# Fitting a helical minibinder to a Clostridium UPF0237 protein

How can a helical binder cover a surface that is partly oily and partly charged? On the Clostridium UPF0237 protein SAMN02745163_00613, the site combined strands and a helical stretch, with hydrophobic side chains lying among polar ones. Burying the former is generally favorable, while covering the latter costs them water unless the binder supplies new partners.

Target sequence: MKAVVTVIGKDRVGIIYDVSKILAESDINIINISQTIMDGYFTMIMITEIDNSTKNISEIKDIFDKFSKNSNLDVKVQHEDIFNSMHKI

Starting binder, 94 residues: SKKEILKQLIEQAERKLKYLENELESIKNGEVPNIKKSIIAFMREYMDLQDDIEDIYELIKEIDDDELKKRVKKILKKYMKILKEIMELMKENQ

The two are predicted to dock like this:
């Protein structure tokens, strides 16, 4: 199972570190990173694997919602399983 | 009703996806004045769409309508395809 983490906001030192720390503390592996910086703005997409995580998707979303609020960054977490469940719709 | 709410969300998502698909093609073809600025603007719209997608997914589970289910499946497929494509563009323009 995978989760997509998207980040956008004003660029500053330590954004990737702060996000990666949350993922590592939750035993979440990073599969792929894409990021772009322009005019002091930062955007990043991380594809992660949550199979071995100590936390469920709801807990992961809550942690990143708090991080988003405290860091003044827009952070979203979306579980890829939405797309894998299309046959159940 | 929930069904009318779902129809409105689907229509909105279809319009947003069409816009994003067109913008993505412009970026891929170099038809934008500043590619990095266009990528950032694209990502803001994509993140806004994430909430709509989750709302649609929750509502469609409660609604037994084959035509709406078909539209939602198409929306989800396009939505994931767009993510993969913009990630490739971001890697090319880091």
């Amino acid at each position: 199972m995978k989760a997509v983490v998207t980040v956008i906001g004003k660029d500053r030192v330590g954004i990737i570190y702060d996000v990666s720390k949350i993922l590592a503390e939750s035993d979440i592996n990073i599969i792929n990173i894409s990021q772009t910086i322009m005019d002091g703005y930062f955007t990043m997409i991380m594809i992660t694997e949550i199979d071995n995580s100590t936390k469920n998707i709801s807990e992961i979303k809550d942690i990143f919602d708090k991080f988003s609020k405290n860091s003044n960054l827009d952070v979203k977490v979306q579980h890829e399983d939405i797309f894998n469940s299309m046959h159940k719709i | 009703s929930k069904k009318e709410i779902l129809k409105q969300l689907i229509e909105q998502a279809e319009r947003k996806l069409k816009y994003l698909e067109n913008e993505l093609e412009s970026i891929k073809n170099g038809e934008v004045p500043n590619i990095k600025k266009s990528i950032i603007a694209f990502m803001r719209e994509y993140m806004d769409l994430q909430d709509d997608i989750e709302d649609i997914y929750e509502l469609i589970k409660e609604i037994d309508d084959d035509e709406l289910k078909k539209r939602v499946k198409k929306i989800l497929k396009k939505y994931m395809k767009i993510l993969k494509e913009i990630m490739e563009l971001m890697k090319e323009n880091q």

All structures and effects came from computation, not experiment. In each round, a script edited the best design so far, called the incumbent.

## Round 1: Asn34Trp

Binder Asn34, in a loop, only grazed target Met38. Benchmarked against the starting design, the Asn34Trp variant ranked about equally for predicted binding and was not kept. The tryptophan rested on Met38, but binder Lys36 left target Thr36 and Met38, so one contact may simply have replaced others.

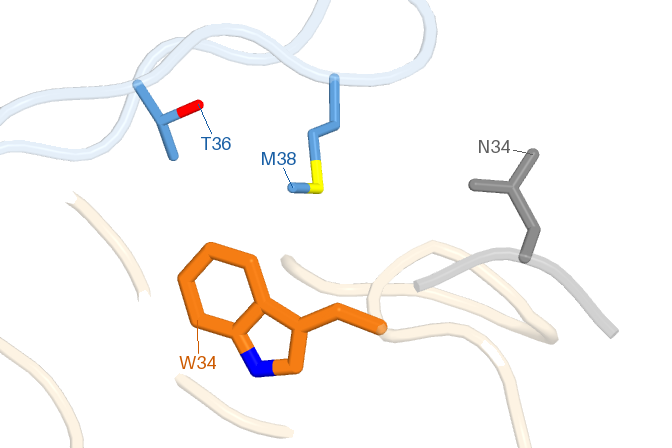
Asn34Trp near target Thr36 and Met38, with the old binder overlaid on the new pose, the old side chain gray, the new one orange and target residues blue. Each close-up shows one of several predicted models, with close polar atoms joined by dashes; only those that persist from model to model count as bonds in the text.

## Round 2: Arg44Phe

Arg44, in the binder's second helix, lay against target Ile8 and formed a salt bridge with target Asp74. The predicted binding call for Arg44Phe was a gain, making this the incumbent. Phenylalanine gave up the salt bridge, kept Ile8 and reached target Tyr41. Covering these hydrophobic neighbors with a ring was probably worth more than the charge pair.

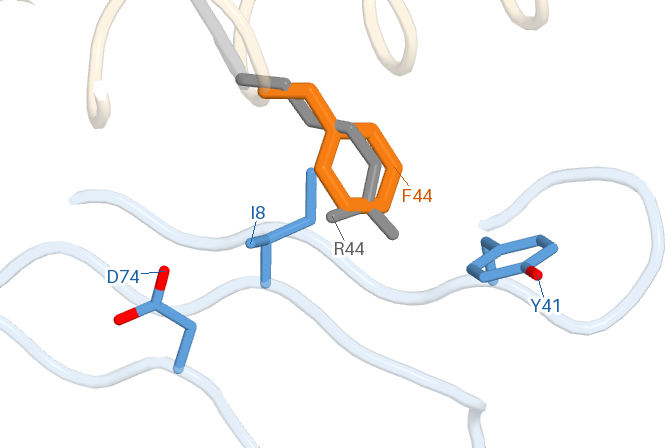
Arg44Phe with target Ile8, Tyr41 and Asp74.

## Round 3: Phe44Tyr and Met80Lys

Binder Phe44 touched target Ile8 and Tyr41, while Met80, in the binder's third helix, touched target Phe83. The model said that Phe44Tyr with Met80Lys strengthened the interface, and both were carried forward.

Tyr44 kept Ile8, left Tyr41 and hydrogen-bonded to target Asp74. Lys80 stayed on Phe83 and added a hydrogen bond to target Asn84. Both offered a nonpolar body with a polar tip, plausibly suiting this mixed surface, but their contributions could not be separated here.

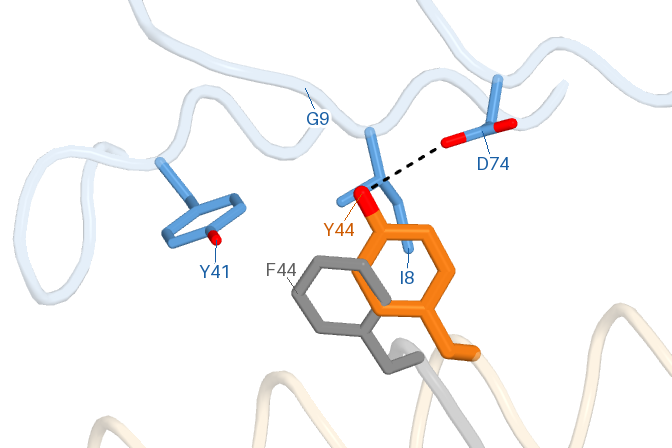
Phe44Tyr with target Ile8, Gly9, Tyr41 and Asp74.

## Round 4: Ile40Val and Leu76Ile

Binder Ile40 sat against target Met38 and Tyr41, and binder Leu76 against target Met86. The thing to know about Ile40Val with Leu76Ile is that the pair left the predicted interaction about the same, so the incumbent stayed. Those contacts survived and Ile76 added target Ile82, although binder Tyr79 lost its hydrogen bond to target Gln78. These conservative swaps apparently preserved enough hydrophobic cover.

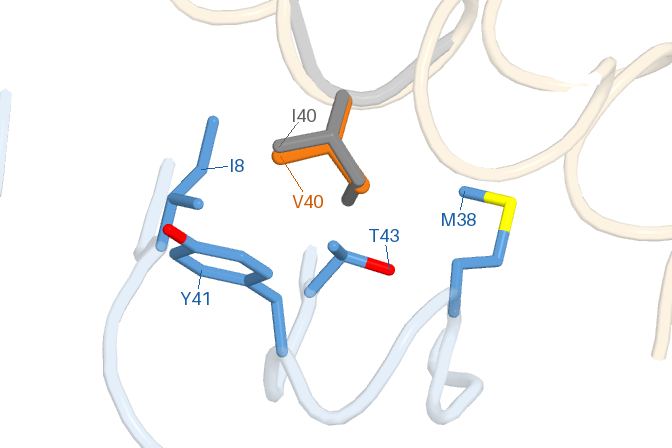
Ile40Val with target Ile8, Met38, Tyr41 and Thr43.

## Round 5: Gln50Val and Lys73Pro

Binder Gln50 contacted target Lys76 and Gln78 and hydrogen-bonded to the backbone of target Val77. Binder Lys73 lay along target Met86 and Ile89, bonding to the latter's backbone. Against the incumbent, the Gln50Val and Lys73Pro variant ranked about level for predicted binding and was set aside. Both hydrogen bonds vanished while the packing remained, suggesting that neither bond was essential.

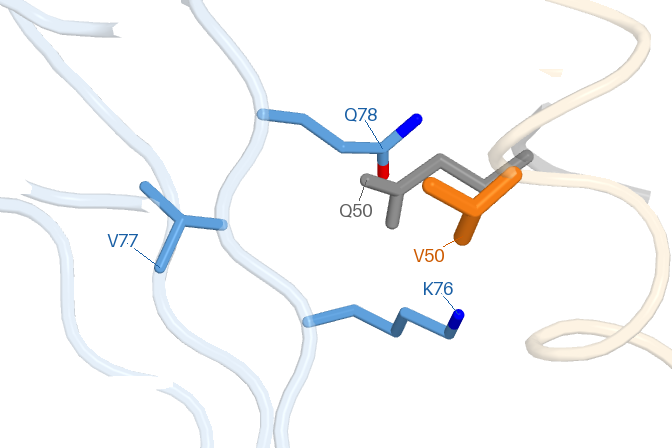
Gln50Val with target Lys76, Val77 and Gln78.

## Round 6: Lys36Val and Met47Ile

Binder Lys36 touched target Met38, and binder Met47 stretched across target Thr6, Ile8, Asp74, Val75 and Lys76. The computed binding call for Lys36Val with Met47Ile was a loss, and both were dropped.

Val36 kept Met38 and added target Asp39, while Ile47 retained only Thr6 and Lys76. Hydrogen bonds from binder Tyr44 and Tyr79 also disappeared. The shorter reach at position 47 was conspicuous, but a paired edit could not establish it as the cause.

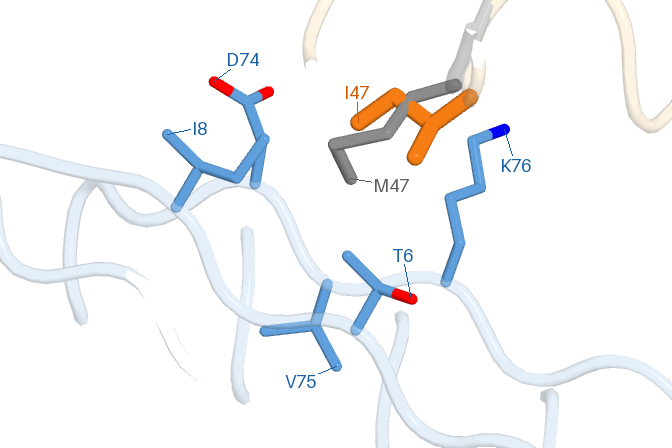
Met47Ile with target Thr6, Ile8, Asp74, Val75 and Lys76.

## Round 7: Glu58Leu

Glu58, in the binder's second helix, had no lasting contact with the target. The model said that Glu58Leu left the interface about as strong, and the incumbent remained. Leucine found no partner either, presumably because this position lay outside the binding surface.

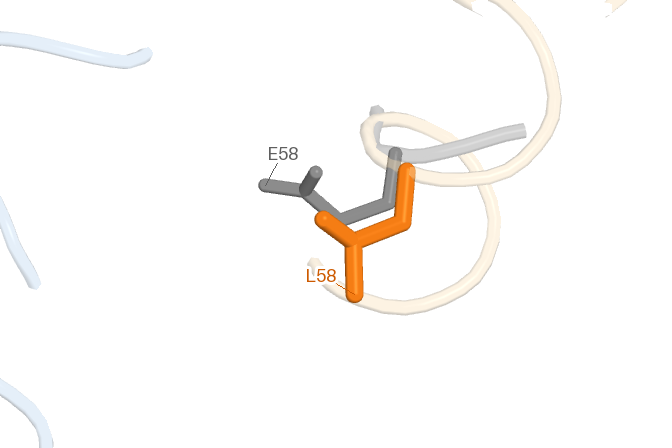
Glu58Leu, with no target residue near enough to draw.

## Round 8: Glu54Gly and Leu83Trp

Binder Glu54 made a salt bridge with target Lys61, hydrogen-bonded to target Gln78 and touched target Ile82. Binder Leu83 nestled against target Val4, Ile45 and Phe83. Together, Glu54Gly and Leu83Trp were predicted to leave the interaction roughly unchanged, and neither was kept.

Glycine surrendered the polar links, while tryptophan traded Ile45 for target Ile47. Either both edits mattered little, or one offset the other.

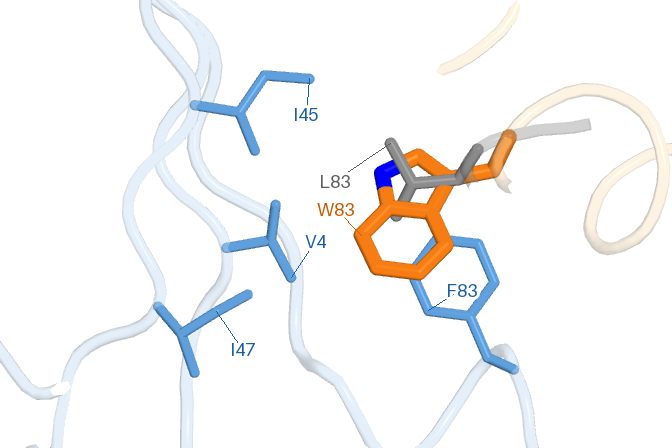
Leu83Trp with target Val4, Ile45, Ile47 and Phe83.

## Round 9: Gln50Ala and Ile53Thr

Binder Gln50 still contacted target Lys76, Gln78 and the Val77 backbone, while binder Ile53 only brushed target Gln78 and Ile82. Benchmarked against the incumbent, the Gln50Ala and Ile53Thr variant ranked higher for predicted binding and replaced it.

Ala50 kept Lys76, and both its backbone and Thr53 hydrogen-bonded to Gln78. Elsewhere, binder Tyr44 regained target Tyr41 but lost its hydrogen bond to target Asp74. The smaller side chains may have let the helix settle around Gln78 and satisfy its amide, though neither edit was tested alone here.

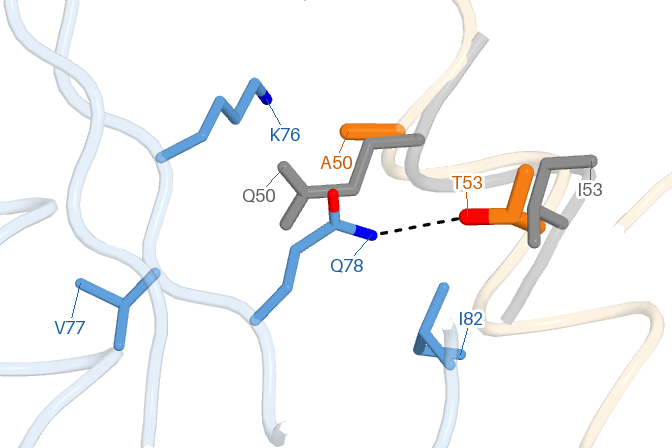
Gln50Ala and Ile53Thr with target Lys76, Val77, Gln78 and Ile82.

## Round 10: Thr53Asn

Binder Thr53 held a hydrogen bond to target Gln78. The predicted binding call for Thr53Asn was a loss, so threonine stayed. Asparagine merely skimmed target Ile82, and Gln78 lost its hydrogen bonds to binder positions 50, 53 and 54 alike. Polarity alone seemed insufficient: threonine's short reach probably placed its hydroxyl where this network needed it.

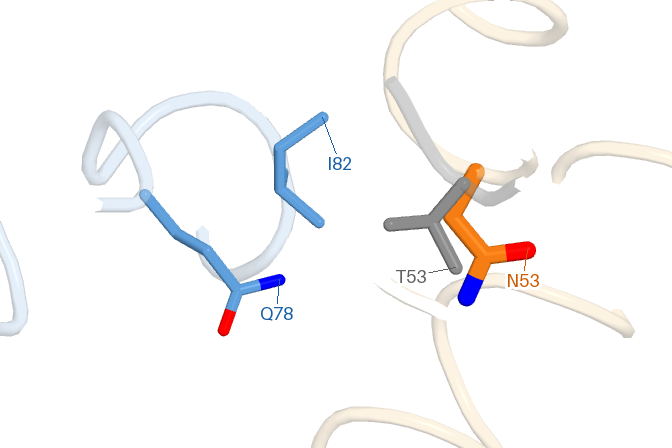
Thr53Asn with target Gln78 and Ile82.

## Round 11: Met47Val

Binder Met47 still spanned target Thr6, Ile8, Asp74, Val75 and Lys76. The model said that Met47Val left the strength of the interface essentially intact, and the incumbent was retained. Yet valine touched only Lys76. Methionine's broad footprint therefore appeared dispensable in this design, and lost reach alone was a poor explanation for round 6.

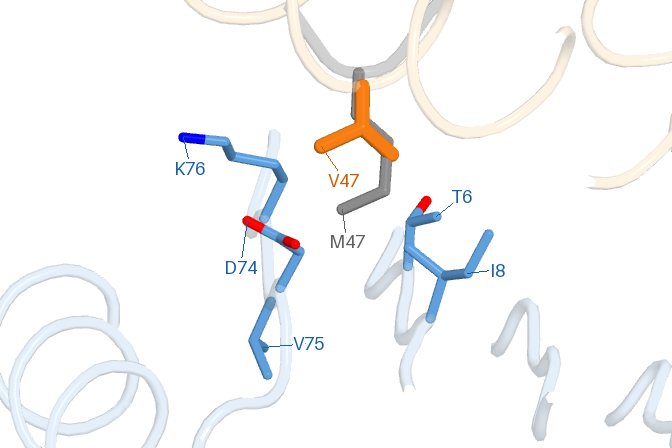
Met47Val with target Thr6, Ile8, Asp74, Val75 and Lys76.

## Round 12: Tyr57Met and Lys80Leu

Binder Tyr57 covered target Asp81, Ile82, Ser85 and Ile89. Binder Lys80 lay on target Phe83 and hydrogen-bonded to target Asn84. The thing to know about Tyr57Met with Lys80Leu is that the pair greatly weakened the predicted interaction, and it was discarded.

Met57 kept only the isoleucines and Leu80 only Phe83. Binder Glu54 also lost its hydrogen bond to target Gln78. Both replacements abandoned polar neighbors along the target's helical stretch, a plausible cost that could not be assigned to either alone.

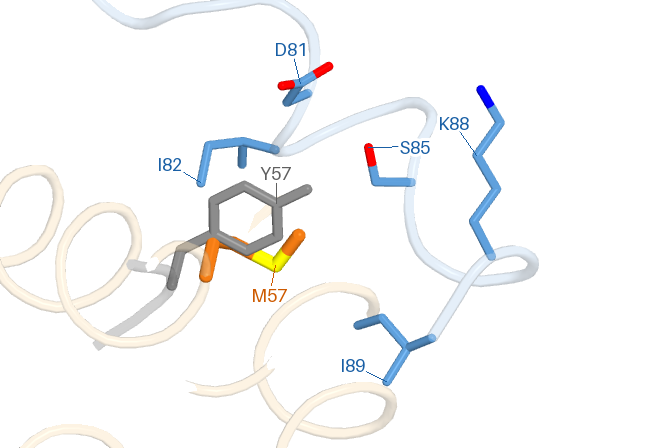
Tyr57Met with target Asp81, Ile82, Ser85, Lys88 and Ile89.

## Round 13: Ile60Leu and Asn93Ile

Binder Ile60 touched target Ile89, and Asn93, in the binder's tail, hardly reached target Thr36 and Met38. Compared with the incumbent, the Ile60Leu and Asn93Ile variant ranked lower for predicted binding and was dropped.

Leu60 kept Ile89 and Ile93 settled onto Met38, so the local contacts did not explain the decline. Small shifts elsewhere may have contributed, since binder Glu54 lost its hydrogen bond to target Gln78 and binder Tyr57 left target Asp81.

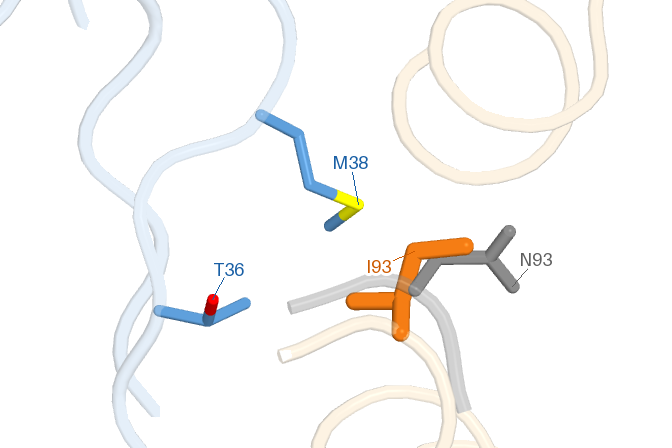
Asn93Ile with target Thr36 and Met38.

## Round 14: Tyr44Phe

Binder Tyr44 rested against target Ile8, Tyr41 and Asp74. The computed binding call for Tyr44Phe was no real change, and tyrosine stayed. Phenylalanine kept the same neighbors, so the ring apparently mattered more than the hydroxyl. This hinted that Lys80 had contributed to the gain in round 3, although the surrounding design had since changed.

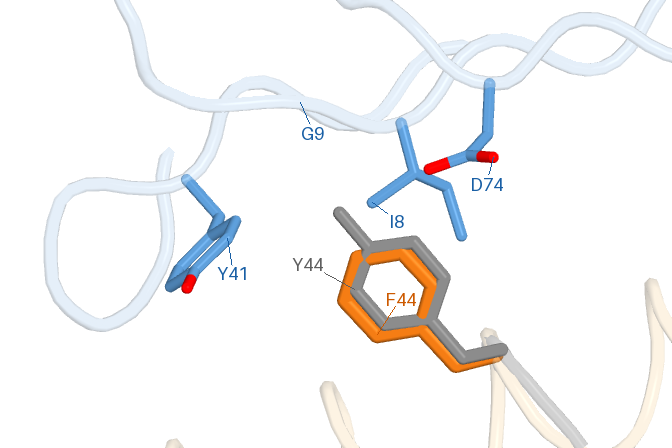
Tyr44Phe with target Ile8, Gly9, Tyr41 and Asp74.

## Round 15: Tyr57Trp and Asn93Ser

Binder Tyr57 lay over target Asp81, Ile82, Ser85 and Ile89, while binder Asn93 only glanced off target Thr36 and Met38. The model said that Tyr57Trp with Asn93Ser weakened the interface, and neither was adopted.

Trp57 exchanged Asp81 for target Met86, Ser93 touched Met38, and binder Glu54 again lost its hydrogen bond to target Gln78. Tyrosine may have fitted better than either methionine or tryptophan, but both comparisons included a second edit.

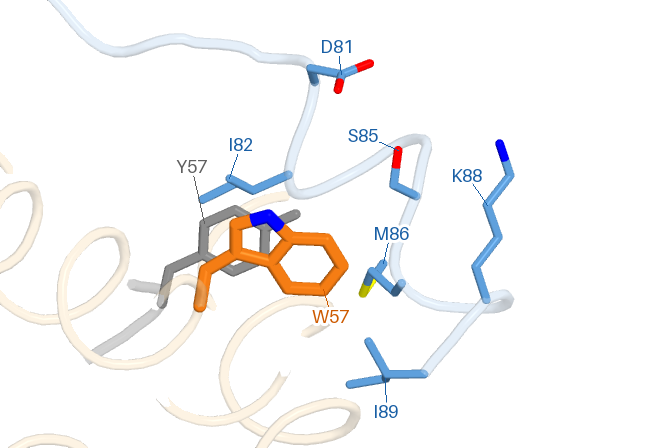
Tyr57Trp with target Asp81, Ile82, Ser85, Met86, Lys88 and Ile89.

## Round 16: Lys80Pro and Met90Glu

Binder Lys80 contacted target Phe83 and Asn84. Binder Met90 spread over target Ser34, Gln35, Thr36, Thr43, Met44 and Ile45. Lys80Pro with Met90Glu was predicted to weaken the interaction, so the incumbent stood.

Pro80 kept Phe83 but lost the bond to Asn84. Glu90 hydrogen-bonded to Thr43 and touched target Met38, giving up the rest of methionine's patch. Proline can strain a helix, and a carboxylate is costly to bury, so either edit could have been responsible.

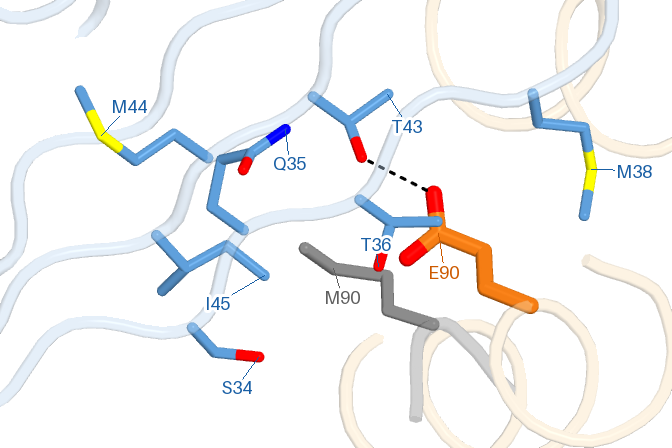
Met90Glu with target Ser34, Gln35, Thr36, Met38, Thr43, Met44 and Ile45.

## The resulting design

The best design came from round 9 and differed from the start by Arg44Tyr, Gln50Ala, Ile53Thr and Met80Lys. It ranked far higher for predicted binding, with a confidently modelled interface.

Final sequence: SKKEILKQLIEQAERKLKYLENELESIKNGEVPNIKKSIIAFMYEYMDLADDTEDIYELIKEIDDDELKKRVKKILKKYKKILKEIMELMKENQ

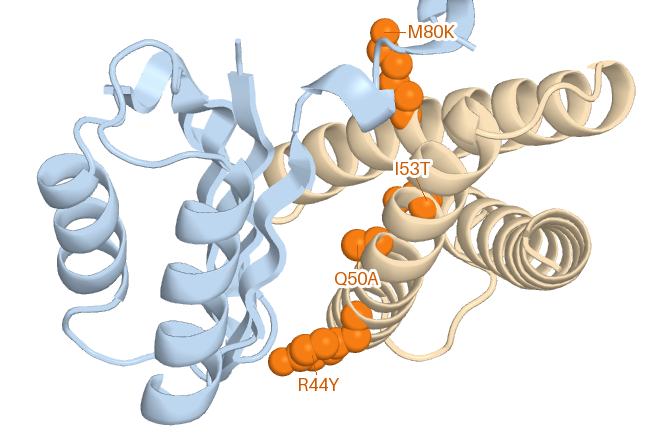
The final complex, with the target pale blue, the binder pale orange and side chains that differ from the start as orange spheres.

## What this target wants from a binder

The clearest evidence came from single edits. The predictions favored an aromatic ring at binder position 44, either phenylalanine or tyrosine, against target Ile8 and Tyr41. They also favored threonine at binder position 53 for hydrogen bonding to target Gln78, in a design with a small alanine at position 50.

Paired edits gave weaker support for binder Tyr57 and Lys80, whose nonpolar bodies and polar tips matched the target stretch from Asp81 to Ile89, and for binder Met90 across the strands near target Ile45. Binder Ile40, Met47, Leu76 and Leu83 supplied further hydrophobic cover but tolerated some substitution.

The predictions argued against arginine at binder position 44 and asparagine at 53 and, less certainly, against replacing Tyr57, Lys80, Met90 or Asn93. Extra hydrophobic bulk at binder positions 34 and 58 brought no predicted benefit. Overall, they favored covering the target's oily patches while giving its polar groups, especially Gln78, well-placed partners.